# Mutations at the interface between a minibinder and a response regulator

This site on a Burkholderiales response regulator transcription factor presents three kinds of chemistry side by side: nonpolar proline and leucine side chains, serine-bearing loops with exposed backbone, and several positively charged arginines. A binder that covers it displaces water from all three. The 93-residue minibinder described here meets the site mainly through its third and fourth helices. None of these binders has been made or assayed, and all structures and outcomes are computed.

Target sequence: MPPAYRIAVVESDDLMRQLIVQWLAEAGHTVTVAQPGTLAGLQVDLVIANVSSPRSAAPLVRRLKALQHVPLIVLSARLGRGQGTSAPLIGQLGAAAVLPKPFTHGELMQAVETAMG

Starting binder sequence: SELEKIRKEFLERVEKAKMSEEERKQLEEILEKAIKEAKNKYEAGLNLLSELDDFADKVGPNKDVDKLMDFLDKYLDKVEEEMRKRKEKEKNN

The two are predicted to dock like this:
Amino acid sequence: MPPAYRIAVVESDDLMRQLIVQWLAEAGHTVTVAQPGTLAGLQVDLVIANVSSPRSAAPLVRRLKALQHVPLIVLSARLGRGQGTSAPLIGQLGAAAVLPKPFTHGELMQAVETAMG
Amino acid sequence: SELEKIRKEFLERVEKAKMSEEERKQLEEILEKAIKEAKNKYEAGLNLLSELDDFADKVGPNKDVDKLMDFLDKYLDKVEEEMRKRKEKEKNN
Repeated sequence: MPPAYRIAVVESDDLMRQLIVQWLAEAGHTVTVAQPGTLAGLQVDLVIANVSSPRSAAPLVRRLKALQHVPLIVLSARLGRGQGTSAPLIGQLGAAAVLPKPFTHGELMQAVETAMG
Repeated sequence: SELEKIRKEFLERVEKAKMSEEERKQLEEILEKAIKEAKNKYEAGLNLLSELDDFADKVGPNKDVDKLMDFLDKYLDKVEEEMRKRKEKEKNN
């Protein structure tokens, strides 16, 4: 049986959030939608969070990592595309992966497996 | 209240920022969204940082938005230190 994970999803876009939740639930995962302020109270194996701006990436990722000592997948329209993500920014993320938007079902599932790997 | 304190500090900085009236209104809306479900200033600050992240991406490079981000980063550092000190007192009781 494939492993099932408890996953927190932090994404404010309603359609993207619903799609992510649907895909993860169909894969057998337990999905909880959260805001950053409520993350610390959850018992999860993995956090998937949207981080859009290079400017806020480090302060936001640092705190998400501190709230939960589990792998973090960053979803972003900007950080993995055309914005010239620098090595210092990538190093400061400490994320298990940065998944550029738009992404496919398969890309999301691969990011989850790699993060948990 | 704690929530009124972060609201006041954030809005003071929005007032000083050079941005359009539409952008100011959007910042006020994300502030209210960040506070709505928050139980305390720490949760509100974390939510607000996330909402400002989304806003900063939409508007592109903006020095005043960068200043708001710097404010929130320092604000949250301060709150986190307060929380650490409070935990030390509880452990010593």

Mutations are always in the binder. Each variant is compared with the parent sequence, meaning the best design up to that point.

1. L49W/L76Q. Binder L49, in helix 3, rests against target P59 and L60, and binder L76, in helix 4, against target R63. The variant's affinity is estimated to be lower than that of the parent sequence. W49 keeps its neighbours and adds target S56, and Q76 still meets R63. However, binder D53 gains a hydrogen bond to target S53 while leaving V51 and L60, and binder D57 loses its packing against target R78. The bulky indole may shift helix 3, although the glutamine could also contribute.

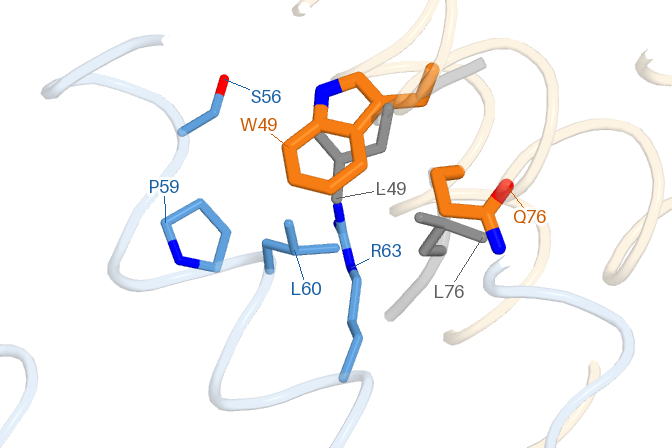
L49W/L76Q with target S56, P59, L60 and R63; in the close-ups, old side chains are gray, new ones orange and target residues blue. In every panel, a dashed line is a polar contact in that particular model; some don't hold up in repeat predictions, and the text doesn't count them.

2. D73Y/L76Y. Binder D73, in helix 4, touches target P59 and forms salt bridges with R62 and R63, while binder L76 lies against that same R63. The pair is predicted to be a large loss for binding. The variant cannot be placed reliably on the target. Removing a negative charge and crowding aromatic rings beside the arginines are both plausible causes.

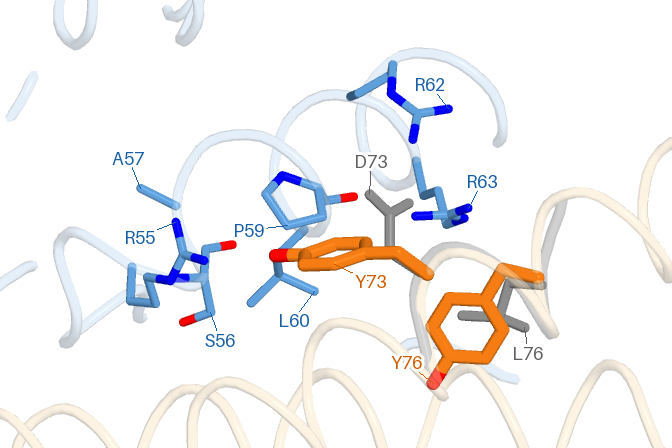
D73Y/L76Y overlaid on the parent pose, near target P59, R62 and R63.

3. N47S. Binder N47, in helix 3, lies against target Q35 and hydrogen-bonds to the backbone of G37. When N47S is introduced, predicted binding declines sharply. Serine only grazes these residues, which suggests that it is too short to supply the hydrogen bond made by the asparagine amide.

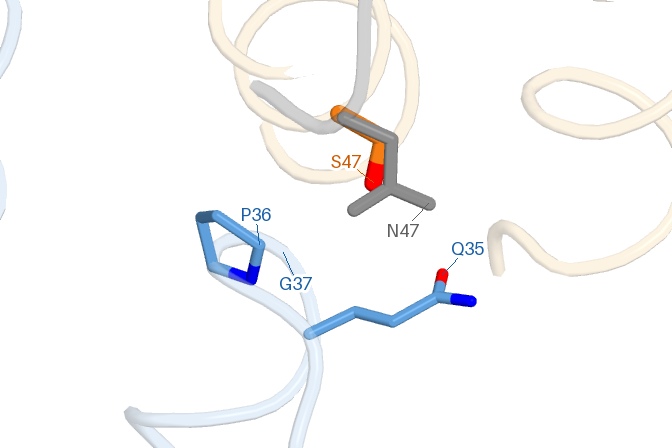
N47S with target Q35, P36 and G37.

4. N40D/Y42A. Binder N40 sits in a loop and has no persistent target contact, and Y42, in helix 3, just brushes target L67. The variant's affinity is estimated to be below that of the parent sequence. Neither new residue engages the target. Farther along the helix, binder L49 leaves target P59, and binder D53 trades packing against target V51 for S53. An indirect effect on the seating of helix 3 is possible, but the local contacts do not explain the result.

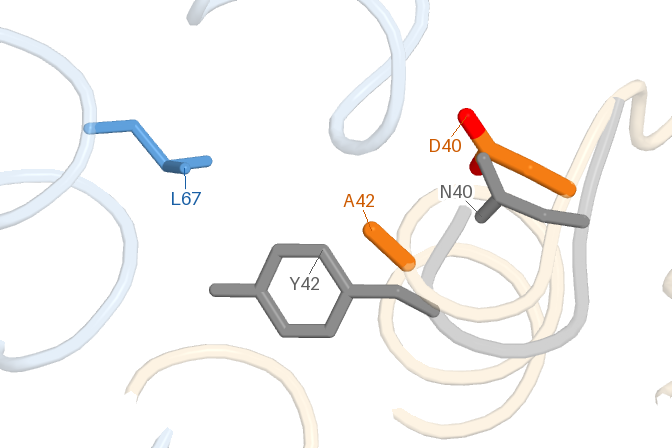
N40D/Y42A with target L67.

5. E37N/D53Y. Binder E37, in a loop, grazes target Q35. Binder D53, in helix 3, nestles among target V51, S52, S56 and L60, hydrogen-bonding to S56 and to the backbone of S52 and S53. The combination is modelled as a large loss for binding. N37 only skims target Q35 and T38, and Y53 keeps packing against S56 alone, without the hydrogen bonds. Binder L49, M69 and D73 also lose contacts. The ring probably cannot occupy a niche suited to a compact carboxylate.

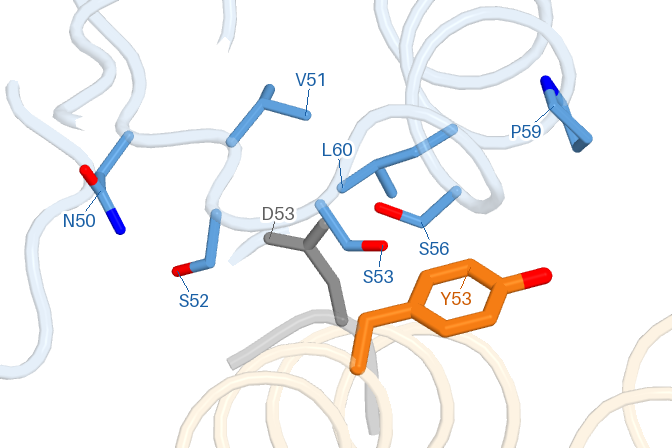
D53Y with target V51, S52, S53, S56 and L60.

6. L46I. Binder L46, in helix 3, sits among target P36, G37, R63 and L67. With L46I, predicted binding improves, and this variant becomes the parent sequence. I46 keeps the same neighbours. Binder E43 now reaches target T38, binder N47 hydrogen-bonds to target Q35, and binder E80 pairs with target R62, although binder D53 leaves target V51. Branching closer to the backbone may let the helix settle more favourably with no change in side-chain size.

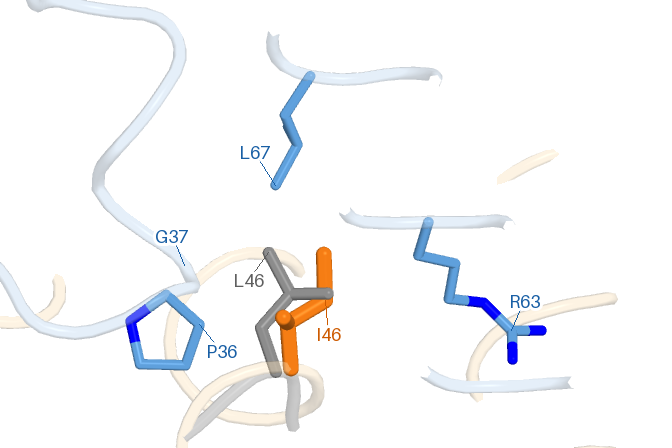
L46I with target P36, G37, R63 and L67.

7. N47K/L49F. Binder N47 hydrogen-bonds to target Q35 and the G37 backbone, and binder L49 covers target P59 and L60. The variant's affinity is estimated to be far lower than that of the parent sequence. No dependable bound arrangement emerges. Lysine is unlikely to reproduce the amide's hydrogen-bond geometry, in keeping with the sensitivity seen in N47S, but the larger phenylalanine may share responsibility.

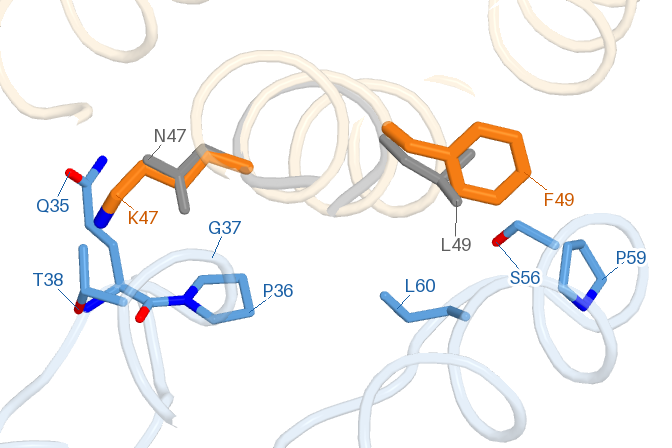
N47K/L49F overlaid on the parent pose, near target Q35, G37, P59 and L60.

8. I46Y. Binder I46 occupies the patch formed by target P36, G37, R63 and L67. The mutation is predicted to be a major loss for binding. The binder's position on the target becomes uncertain. Because leucine and isoleucine both fit here, the likely problem is a long, rigid, polar-tipped ring in a space sized for an aliphatic side chain.

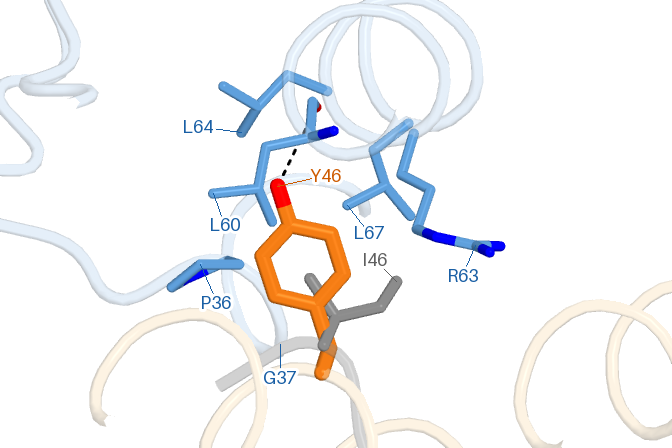
I46Y with target P36, G37, R63, L64 and L67.

9. D77K. Binder D77, in helix 4, forms salt bridges with target R62 and R63. When D77K is introduced, computed binding declines. K77 makes only glancing contact with these arginines, and binder D73 also loses its bridge to target R62. The charge reversal presumably replaces attraction with repulsion.

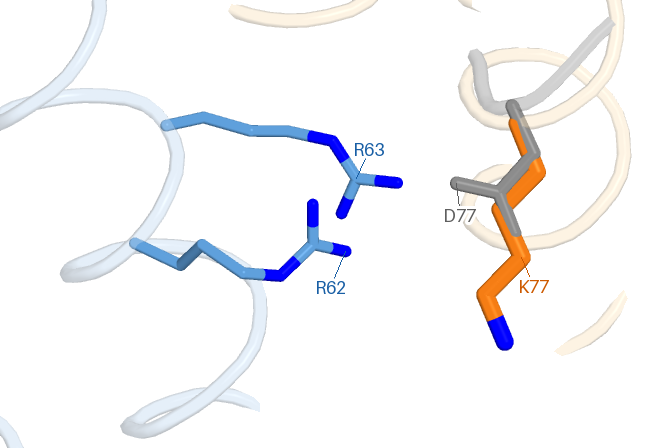
D77K with target R62 and R63.

10. E43Q/D53L. Binder E43, in helix 3, lies against target G37 and T38, and binder D53 hydrogen-bonds to target S52, S53 and S56. The variant's affinity is estimated to fall far below that of the parent sequence. Its bound orientation is unresolved. Leucine resembles aspartate in shape, but its side chain cannot accept hydrogen bonds, which is a likely cause. The effect of E43Q cannot be separated.

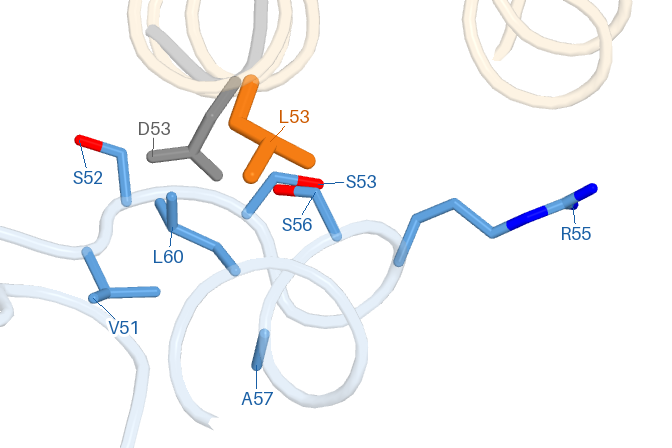
D53L overlaid on the parent pose, near target S52, S53, S56 and L60.

11. S50V. Binder S50, in helix 3, fits against target P36 and L60. The mutation is expected to be a loss for binding. V50 retains only P36, binder L49 leaves target P59, and binder D73 loses its bridge to target R62. Although the neighbours are nonpolar, the space seems too tight for a branched side chain.

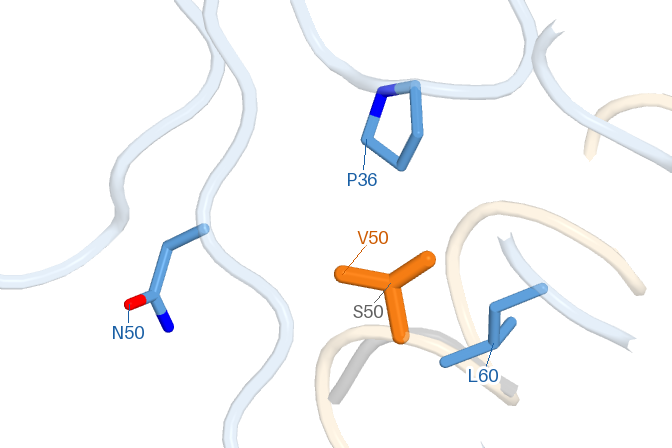
S50V with target P36, N50 and L60.

12. S50N. The same binder serine, beside target P36 and L60, is exchanged for asparagine. With this mutation, predicted binding declines steeply. The model yields no well-defined complex. The larger amide may both crowd the site and bury polar atoms without partners.

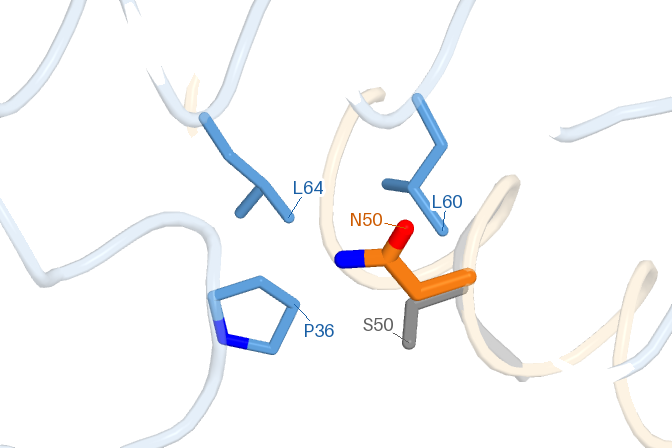
S50N overlaid on the parent pose, near target P36, L60 and L64.

13. E43I/D53A. Binder E43 touches target G37 and T38, and binder D53 hydrogen-bonds to target S56 and the backbone of S52 and S53. The variant's affinity is estimated to be much lower than that of the parent sequence. I43 keeps only G37, and A53 scarcely reaches the serines. Binder I46 also leaves target G37, and binder N47 separates from target Q35. Alanine adds no bulk, so the missing carboxylate is a likely cause, with E43I a possible contributor.

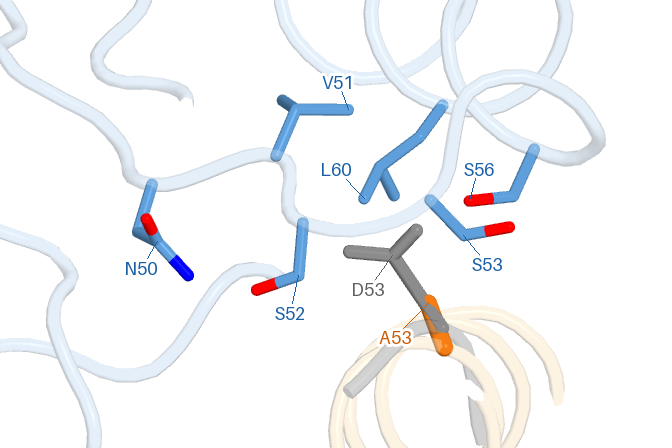
D53A with target S52, S53, S56 and L60.

14. S50P. Binder S50 faces target P36 and L60 from the middle of helix 3. Proline here is predicted to be a severe loss for binding. No trustworthy placement is found. Lacking a backbone amide hydrogen, proline probably distorts the helix between binder N47 and D53, and its ring may crowd the site.

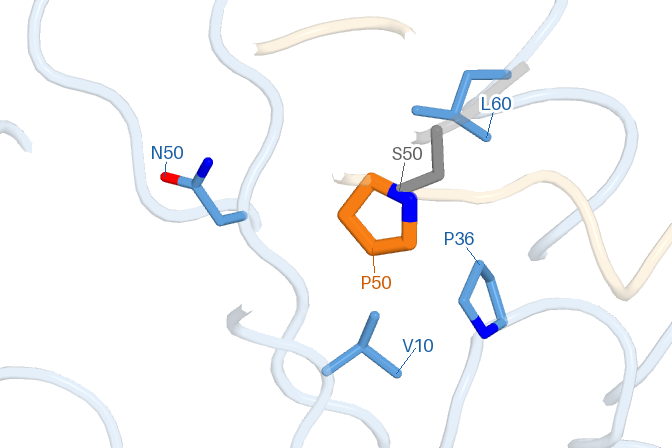
S50P overlaid on the parent pose, near target V10, P36, N50 and L60.

15. E51R/D54K. In helix 3, binder E51 has no lasting target contact, while D54 hydrogen-bonds to target S12 and S52. When both mutations are introduced, modelled binding declines. R51 grazes target Q35, and K54 forms a salt bridge with target E11, keeping a hydrogen bond to S12 but not S52. Binder D53 regains target V51, but binder E43 and I46 leave target T38 and R63, respectively. The new bridge may not offset these losses or the added positive charge near an arginine-rich surface.

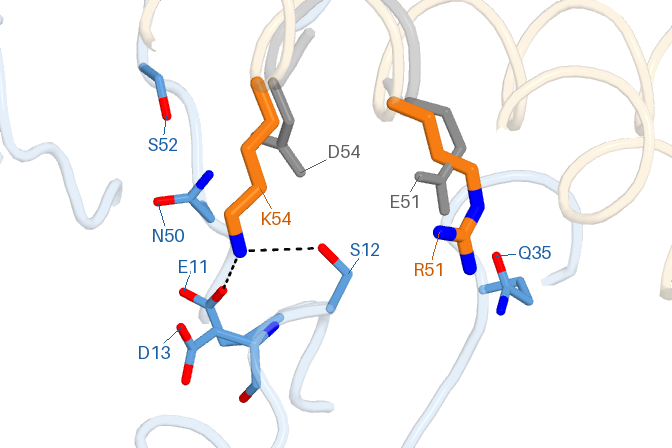
E51R/D54K with target E11, S12, Q35 and S52.

16. L76Q/E80K. In helix 4, binder L76 leans on target R63, and binder E80 forms salt bridges with target R62 and R63. The variant's affinity is estimated to be far below that of the parent sequence. The complex is too uncertain for contacts to be assigned. As with D77K, a lysine facing the arginines is probably repelled, and losing the nonpolar leucine may add to the cost.

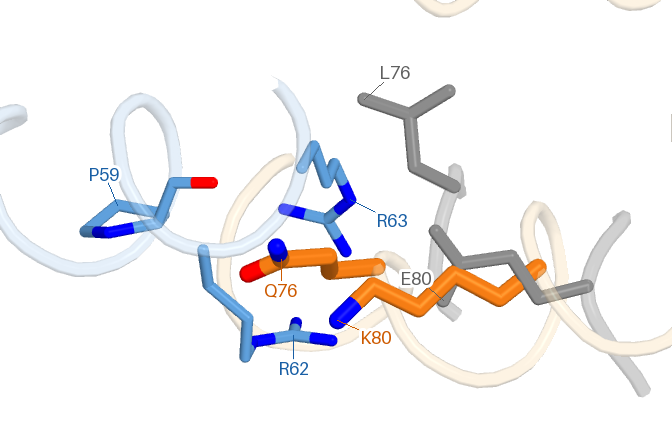
L76Q/E80K overlaid on the parent pose, near target P59, R62 and R63.

17. E43L/N47P. Binder E43 rests on target G37 and T38, and binder N47 hydrogen-bonds to target Q35 and G37. The pair is computed to be a large loss for binding. L43 only brushes G37, P47 makes marginal contact with target P36 and G37, and binder I46 slips away from that glycine. Proline removes the side-chain hydrogen bonds and may bend helix 3, though the share due to E43L is unknown.

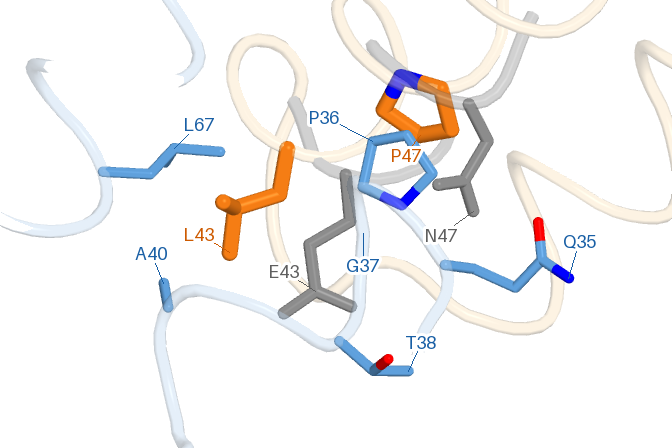
E43L/N47P with target Q35, P36, G37 and T38.

18. D54Y/M69F. Binder D54 hydrogen-bonds to target S12 and S52, and binder M69, in helix 4, touches target S56. With these mutations, predicted binding improves, and both join L46I in the parent sequence. Y54 lies across target S12 and D13 and hydrogen-bonds to D13, while F69 covers target R55 and S56. Binder E51 gains a hydrogen bond to target S12, and binder D53 regains target V51. In exchange, binder E43 leaves target T38, and binder D73 loses its bridge to target R62 and a hydrogen bond to R63. The rings plausibly extend the packed surface, but neither can be credited alone.

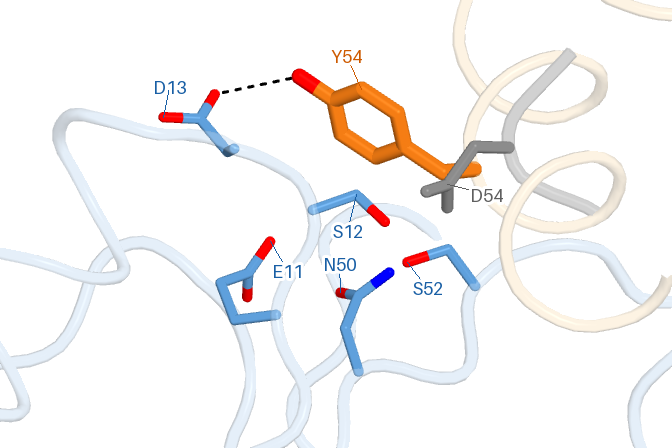
D54Y with target E11, S12, D13 and S52.

19. D53Y. Binder D53 lies against target V51, S56 and L60, with hydrogen bonds to S56 and the backbone of S52 and S53. The variant's affinity is estimated to be far lower than that of the parent sequence. No credible binding mode remains. Because this mutation stands alone, it supports the inference from the earlier tyrosine, leucine and alanine variants that the target loop favours a small hydrogen-bond acceptor.

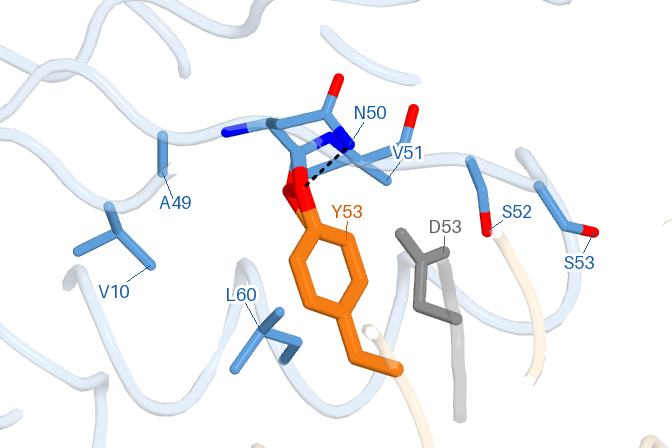
D53Y with target V51, S52, S53 and L60.

The best design overall is L46I/D54Y/M69F, which is predicted to bind far better than the starting design and has a confidently modelled interface.

Final binder sequence: SELEKIRKEFLERVEKAKMSEEERKQLEEILEKAIKEAKNKYEAGINLLSELDYFADKVGPNKDVDKLFDFLDKYLDKVEEEMRKRKEKEKNN

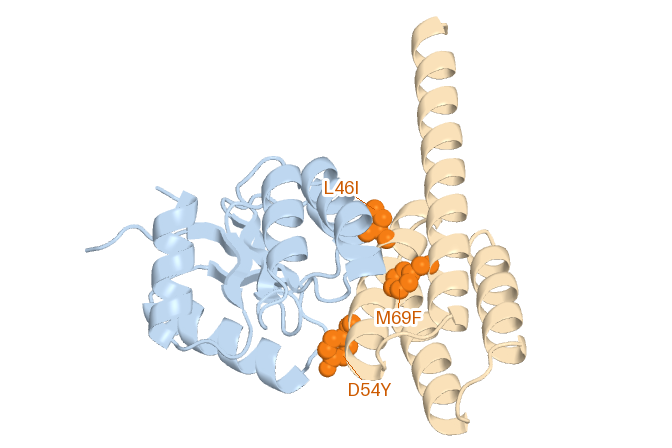
The whole final complex, with the target in pale blue, the binder in pale orange and the side chains that differ from the start as orange spheres.

The predictions favour an interface built around binder helix 3. Aspartate at position 53 accepts hydrogen bonds from target S52, S53 and S56, and asparagine at 47 engages target Q35 and G37. A medium-sized aliphatic residue at 46, preferably isoleucine, meets target P36 and R63. Leucine at 49 and a small serine at 50 sit beside target L60. Tyrosine at 54 and phenylalanine at 69 are favoured as a pair, covering target S12 and D13, and R55 and S56, respectively.

Around this core, the models favour acidic residues opposite the arginines. Binder D57 pairs with target R78, binder D70 and D73 with target R55, and binder D77 and E80 with target R63, which binder L76 also contacts. The predictions argue against lysine facing these arginines, proline within helix 3, added bulk at binder positions 46 and 50, and replacements that sacrifice the hydrogen bonds of binder N47 or D53.